Student: Here are a target, phosphopantetheine adenylyltransferase from Herpetosiphon aurantiacus, and a 79-residue minibinder.

Target: MTIAVYPASFDPITNGHLDVAARASRLFDELVLAVAHRPYKKLLFTTEQRIAMIRESVAHLPNVRVDAFSSLVVEYALEIGATVLVRGLRAATDFEHEFQMAHINHHLAPTLDTVCLMADQRFTLLSSSAVREIAAYGGDVSSFVPAHIALALKQAYQTHEESRA

Starting design: MKSVEFVTDDGRRVRVYLLDDSVVVVLFSNKSSHSLKFRLDDDVPIVVFMHADDKLLAVRIRRDPDDGKISVRLIRVFR

The predicted pose of the binder on its target:
Amino acid sequence: MTIAVYPASFDPITNGHLDVAARASRLFDELVLAVAHRPYKKLLFTTEQRIAMIRESVAHLPNVRVDAFSSLVVEYALEIGATVLVRGLRAATDFEHEFQMAHINHHLAPTLDTVCLMADQRFTLLSSSAVREIAAYGGDVSSFVPAHIALALKQAYQTHEESRA
Amino acid sequence: MKSVEFVTDDGRRVRVYLLDDSVVVVLFSNKSSHSLKFRLDDDVPIVVFMHADDKLLAVRIRRDPDDGKISVRLIRVFR
């Protein structure tokens, strides 16, 4: 049984992430989408909001579960018995970064391999930050995220973040 | 059991075994071997970062959609 972890902030999860998740779910016995809980970072959505959005998005994938972690990703992976980290690659600069991270992660946890899935060309420039920026200026993000997430983004930017507290 | 093998320019053997519904990538080194197993059910490229000894390898694996052959290419070595 091979457990794979796909870690990210997912603020929010995008169609690029979902493509990687669906493909990874076919490669491994179990896939965990691991939401990085970083309370010291300024994120648009709370960890609970991000988990809920992801769970709705992947409900059709029976071997995928969603969890949160605050530790180093390698420590979380070891805790749950995962042997594979899943990453997406969009561009050449992503390859160099992921290659360096794989080396560091192996040093920290020699039982972990990294598997990268090459992005579909539809998503080569898609990121959570790009989606947030488009939404912040009132742009249409319906091509980049599921409908429930497009709605959440619209609601988040119709009120100032300070007024939402 | 079918397999495909290549030798990198630094002499390292990489062998990919096709099992029923899965793939096993094996790296051989002077000291040890390391393997990774996963199911391969489409033709979308997968890049695997694996260690043997103290070297990191990046290997691209794909299945040719026309003849079903597994294609393996070494794309990076880092010591």

How does the binder sit?

Tutor: The structures and binding outcomes here all come from prediction, not measurement. The binder's fifth strand pairs with the target's strand at Thr114 and Cys116. Its fifth through seventh strands cover the target helix running from Phe95 to His106, while its fourth strand and the following loop meet target residues Arg23 to Asp29.

Student: What does binder Phe49 to Met do? The ring lies against target Phe95, Glu98, Phe99, Ala102, Thr114 and Cys116.

Tutor: This mutant outperforms the start in silico by a wide margin and becomes the parent sequence. Methionine keeps those neighbors and the backbone bond to Thr114, so its flexible chain may simply fit better. Nearby, binder Asp54 gains a hydrogen bond to target His106, and binder His51 loses one to His103.

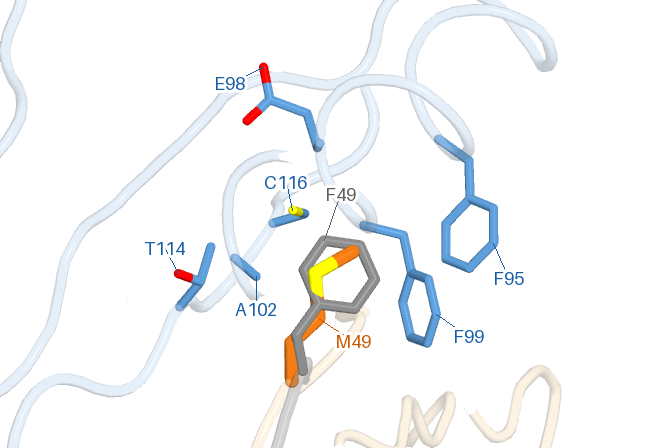
Phe49 to Met, old side chain gray and new orange, with target Phe95, Glu98, Phe99 and Ala102 in blue. The close-ups each come from a single predicted structure, whose polar contacts are dashed; some don't hold up in repeat predictions, and the text doesn't count them.

Student: And binder His34 to Arg? The histidine rests on target Asp113 and hydrogen bonds to it.

Tutor: It is inferior by the score. Arginine forms a salt bridge with Asp113, while binder Asp41 slips off target Arg26. Those changes offer no clear explanation.

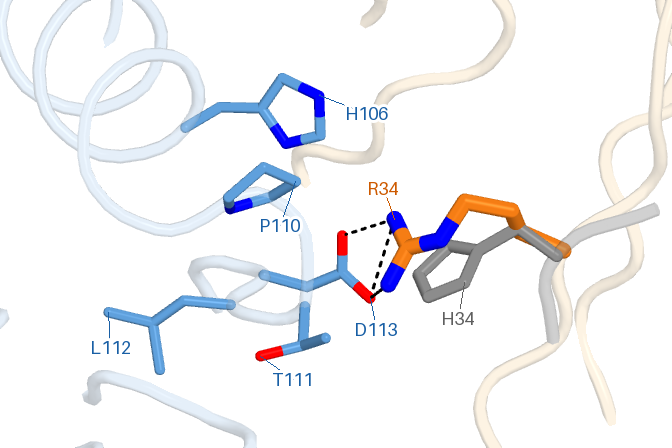
His34 to Arg, near target Pro110, Thr111 and Asp113.

Student: Take binder Met49 to Lys with Arg76 to His. Met49 sits between the target's helix and strand, and Arg76 lies on target Phe95 and Phe99, pairing with Glu96.

Tutor: The pair is expected to reduce affinity sharply, and no reliable arrangement emerges. Burying a charge at 49 could be costly, as could losing the salt bridge at 76, but their effects can't be separated.

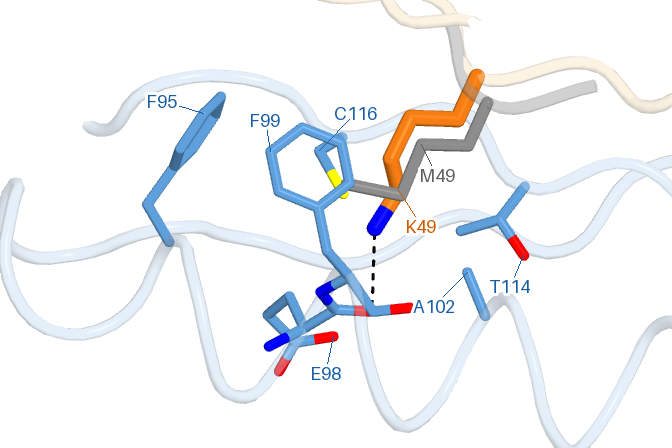
Met49 to Lys, among target Phe95, Glu98, Phe99 and Ala102.

Student: What about binder Arg39 to Met? The arginine touches target Leu27, shares a backbone bond with it, hydrogen bonds to Phe28's backbone and pairs with Asp29.

Tutor: That underperforms badly in silico. Methionine keeps both Leu27 interactions but loses Phe28 and Asp29, suggesting that arginine's charged, hydrogen-donating tip matters.

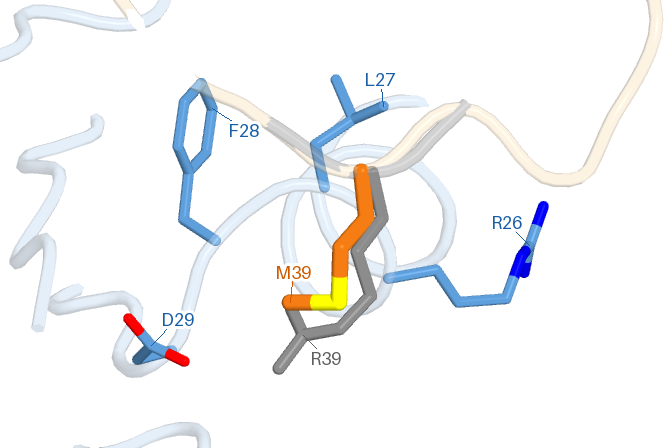
Arg39 to Met, beside target Arg26, Leu27, Phe28 and Asp29.

Student: Binder Val47 touches target Phe95 and bonds to Cys116 backbone to backbone. What if it becomes Ile?

Tutor: The two are about level by the score, so valine stays. Isoleucine keeps both interactions, although binder Asp41 leaves target Arg26. The extra carbon apparently adds little.

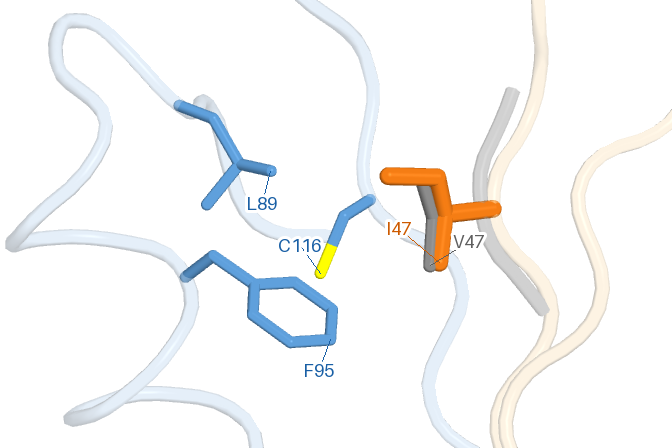
Val47 to Ile, with target Leu89, Phe95 and Cys116.

Student: How about binder Leu56 to Val? Leucine nestles against target Phe99, Ala102 and His103.

Tutor: This is expected to reduce affinity. Valine no longer reaches Ala102, and the bond from binder Asp54 to target His106 disappears. The shorter side chain probably underfills the space.

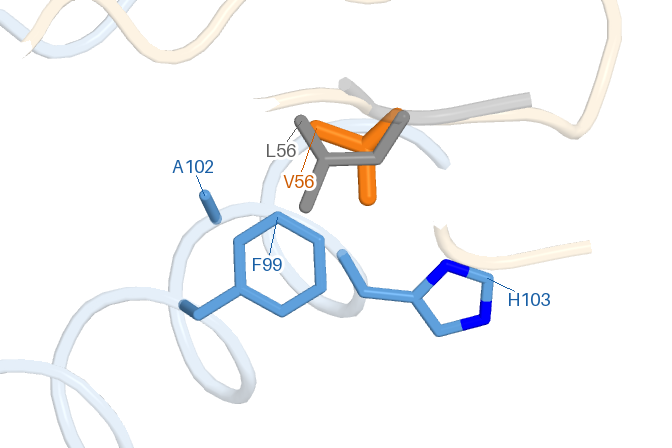
Leu56 to Val, facing target Phe99, Ala102 and His103.

Student: Consider binder His51 to Ser with Pro65 to Arg. His51 touches and hydrogen bonds to target His106, while loop residue Pro65 has no lasting target contact.

Tutor: This mutant is superior by the score, and both mutations join Met49 in the parent sequence. Serine keeps both interactions with His106, and Arg65 has no lasting partner either. Binder Asp41 and Asp54 lose their contacts with target Arg26 and His106, respectively. A smaller hydrogen-bonding residue may suit 51, but neither mutation can be credited alone.

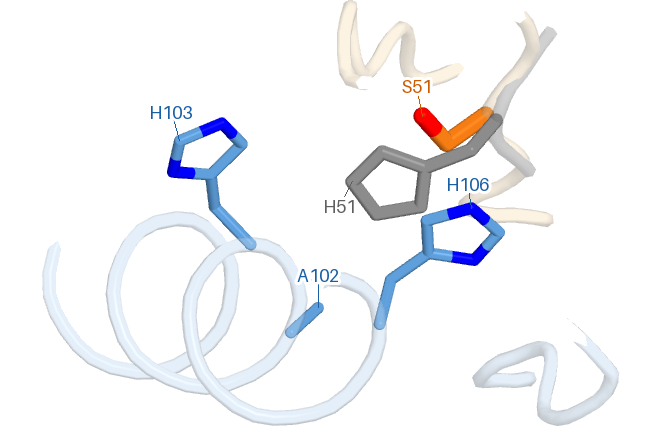
His51 to Ser, near target Ala102, His103 and His106.

Student: How does Val47 to Ile fare on this parent sequence, where the binder's valine makes just its backbone bond to target Cys116?

Tutor: Predicted affinity is essentially unchanged. Isoleucine keeps the bond and reaches target Phe95, with no evident benefit. The backbone pairing, which both residues supply, may be what counts.

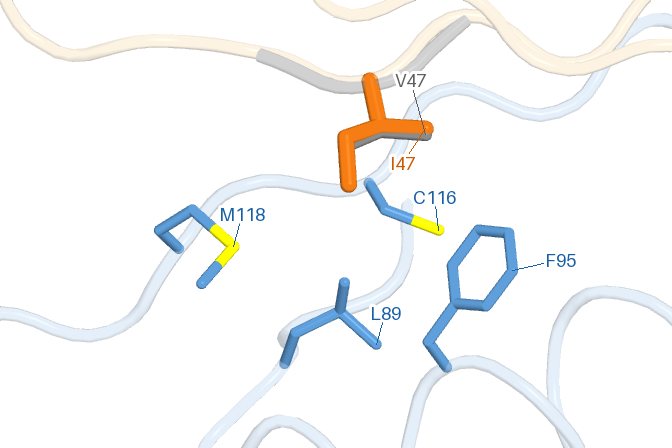
Val47 to Ile, with target Leu89, Phe95, Cys116 and Met118.

Student: Suppose binder Phe6 to Ala accompanies His34 to Arg. Phe6, on the first strand, makes no regular target contact, and His34 still bonds to target Asp113.

Tutor: In silico it performs much like the parent sequence, and neither mutation is kept. Ala6 also has no regular partner, and Arg34 trades the hydrogen bond for a salt bridge to Asp113.

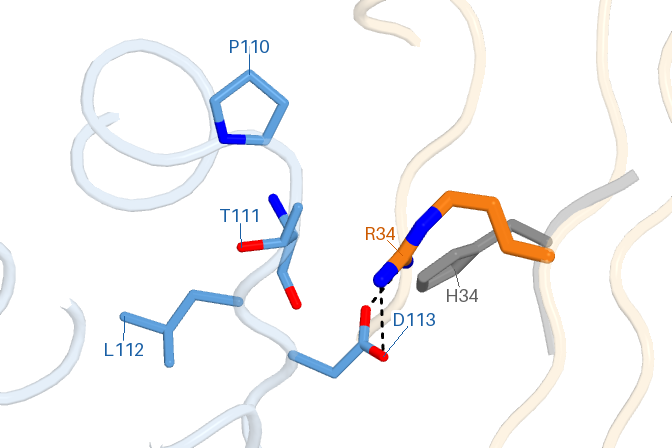
His34 to Arg, beside target Pro110, Thr111, Leu112 and Asp113.

Student: And His34 to Arg alone, replacing that same bond to Asp113?

Tutor: It roughly ties by the score, so histidine remains. Arginine pairs with Asp113, touches target Thr111 and hydrogen bonds to the backbones of Pro110 and Thr111. Extra polar contacts may do no more than repay the cost of shedding water and immobilizing a long side chain.

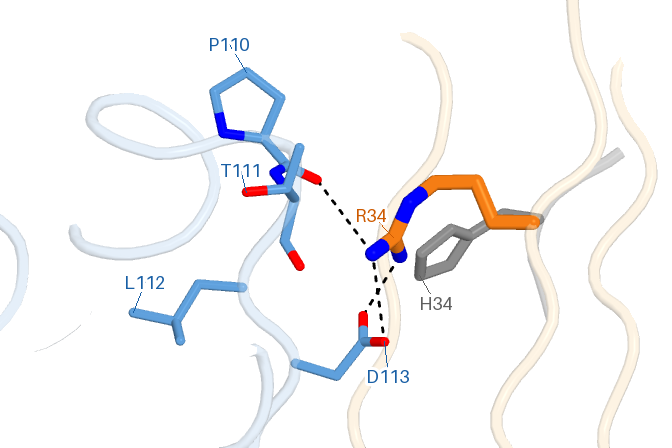
His34 to Arg, with target Pro110, Thr111, Leu112 and Asp113.

Student: What of binder Asp41 to Arg with Pro45 to Glu? Both are loop residues, Asp41 grazing target Arg26, and Pro45 grazing Arg23 and Met118.

Tutor: The mutant is far inferior by the score, and the prediction cannot place it with confidence. Arg41 might repel Arg26, or losing proline might loosen the approach to the pairing strand. Either could be responsible.

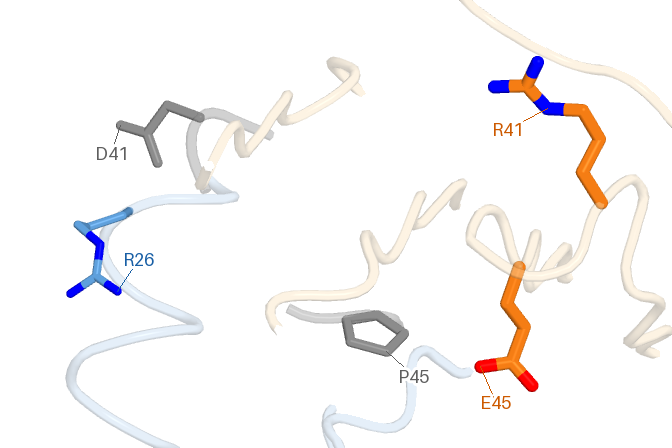
Asp41 to Arg and Pro45 to Glu, overlaid on the parent sequence's pose near target Arg26.

Student: Now binder Leu36 to Glu with Arg39 to Lys. Leu36 brushes target Val84, Asp113 and Val115. Arg39 holds Leu27, Asp29 and the backbones of Arg26 and Phe28.

Tutor: A large drop in affinity is expected. Glu36 puts negative charge against Asp113. Lysine keeps Leu27 and Asp29 but loses the bonds to Arg26 and Phe28. Binder Phe38 and Ile46 leave Leu27, while Phe38 and Val48 meet target Val115. Repulsion and lost hydrogen bonds could both contribute.

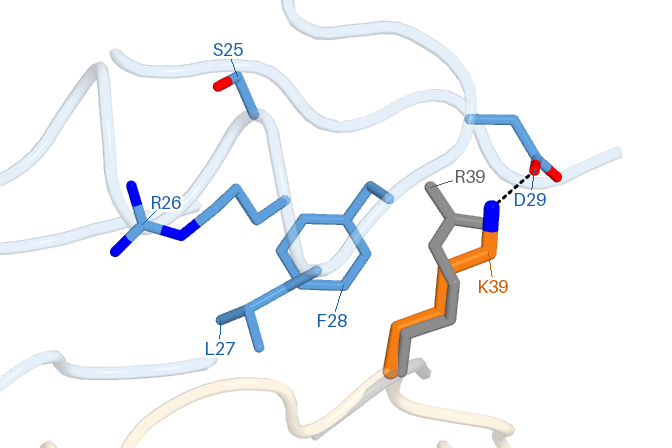
Arg39 to Lys, beside target Arg26, Leu27, Phe28 and Asp29.

Student: Binder Val77, on the seventh strand, only skims target Phe99. What happens with Val77 to Glu?

Tutor: It makes little difference in silico and isn't carried forward. Glutamate skims Phe99 too, and its charge can presumably stay in water.

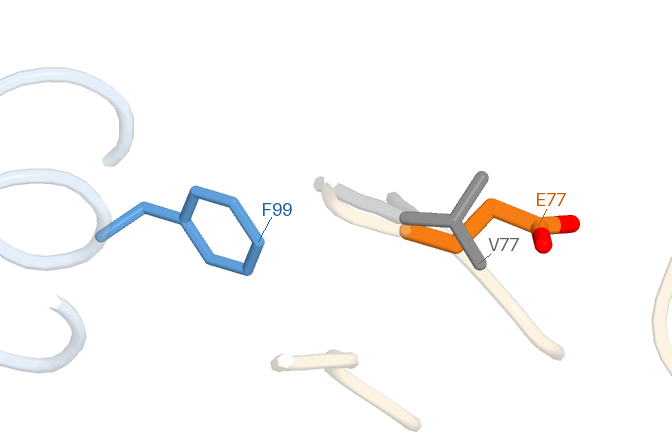
Val77 to Glu, near target Phe99.

Student: What about binder Ser51 to Leu with Asp54 to Gln? In the parent sequence, they hydrogen bond to target His106 and His107, respectively.

Tutor: Together they underperform heavily in silico. Leucine touches His106 but cannot hydrogen bond through its side chain, and Gln54 finds no consistent partner. These histidines seem to favor polar partners, though the share of each loss is unknown.

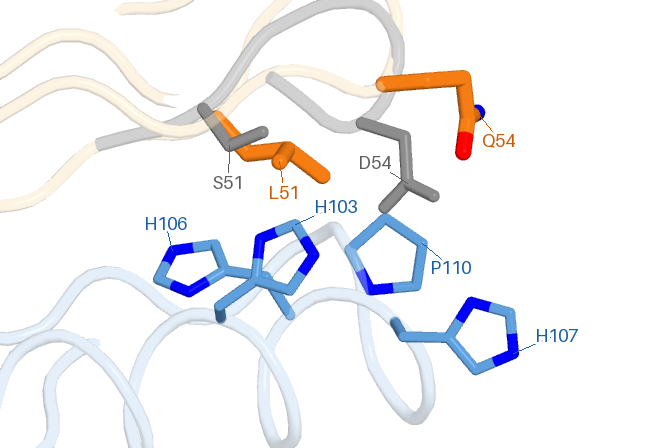
Ser51 to Leu and Asp54 to Gln, with target His103, His106 and His107.

Student: And binder Leu56 to Tyr, where leucine meets target Phe99, Ala102 and His103?

Tutor: That is expected to reduce affinity greatly. Tyrosine keeps those neighbors, adds His106 and hydrogen bonds to Ala102's backbone, yet binder Ile46 loses target Leu27. Perhaps the bulky ring shifts the binder. With valine also inferior, leucine looks about the size this spot takes.

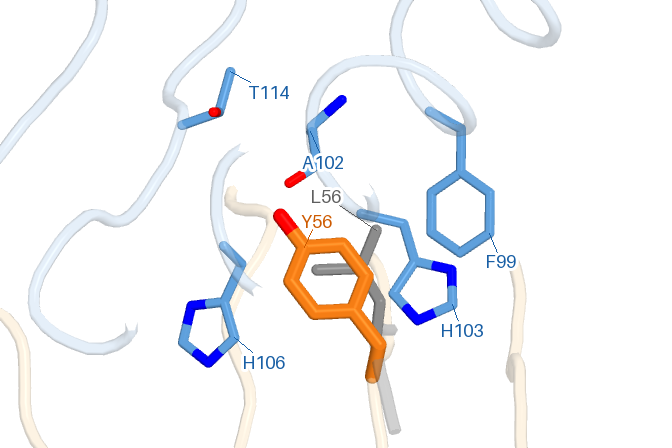
Leu56 to Tyr, among target Phe99, Ala102, His103 and His106.

Student: How does binder Arg39 to Val do, given arginine's contacts from target Arg26 to Asp29?

Tutor: By the score it is markedly inferior. Valine makes only glancing contact with Arg26 and Leu27, and binder Ile46 also leaves Leu27. Binder Val44 now touches target Met118, and Pro45 pairs with its backbone. Like methionine and lysine, valine lacks arginine's broad hydrogen-bonding tip, which probably anchors this edge.

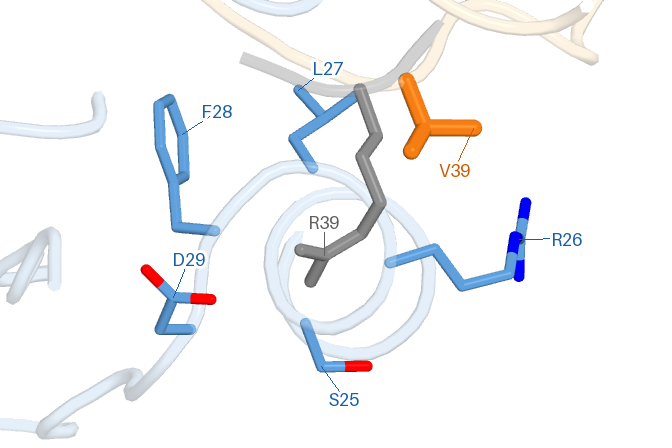
Arg39 to Val, beside target Arg26, Leu27, Phe28 and Asp29.

Student: Take binder Val48 to Glu with Arg76 to Asp. Val48 lightly touches target Thr114 and Val115, and Arg76 covers Phe95 and Phe99 while pairing with Glu96.

Tutor: This underperforms severely in silico, with no dependable binding position. Asp76 might repel Glu96, and Glu48 might disturb the paired strands. Both mutants that replace Arg76 fare poorly, but each carries a second mutation.

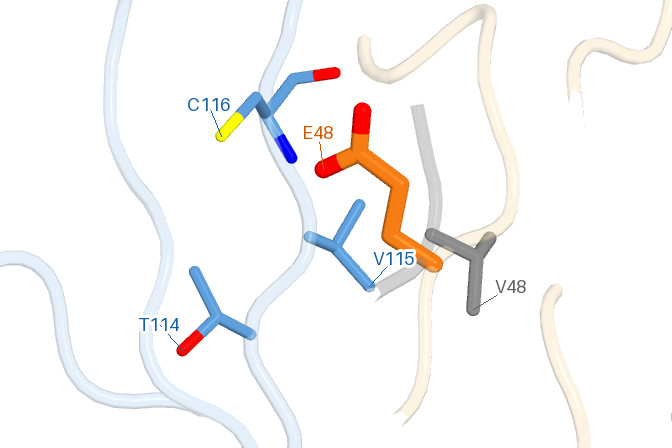
Val48 to Glu, overlaid on the parent sequence's pose near target Thr114, Val115 and Cys116.

Student: Which design is best overall?

Tutor: The one carrying Phe49 to Met, His51 to Ser and Pro65 to Arg. It is far superior to the start by the score, with a confidently predicted interface.

Final design: MKSVEFVTDDGRRVRVYLLDDSVVVVLFSNKSSHSLKFRLDDDVPIVVMMSADDKLLAVRIRRDRDDGKISVRLIRVFR

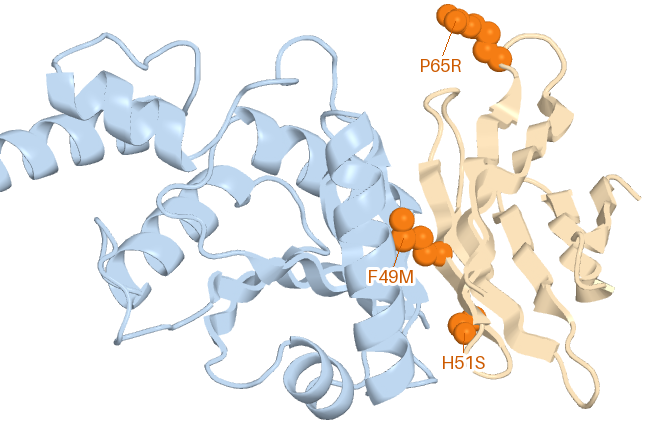
The final complex, target pale blue and binder pale orange, with side chains that differ from the start as orange spheres.

Student: So what does this target want from a binder?

Tutor: The predictions favor backbone pairing from binder positions 47 and 49 to target Cys116 and Thr114. Against the target's helix, they favor methionine over phenylalanine at 49, and leucine over valine or tyrosine at 56. At the edge, they favor arginine at 39, reaching target Asp29 and the neighboring backbone.

Less certainly, since the evidence comes from paired mutations, they favor Ser51 and Asp54 facing target His106 and His107, and Arg76 facing Glu96. On the same footing, they disfavor charge at 48 or 49, and like charges near target Arg26, Glu96 or Asp113. Positions 47 and 77 tolerate the mutations tried, and arginine at 34 gains nothing. Avoid adding bulk just to make more contacts, since the predictions seem to reward fit.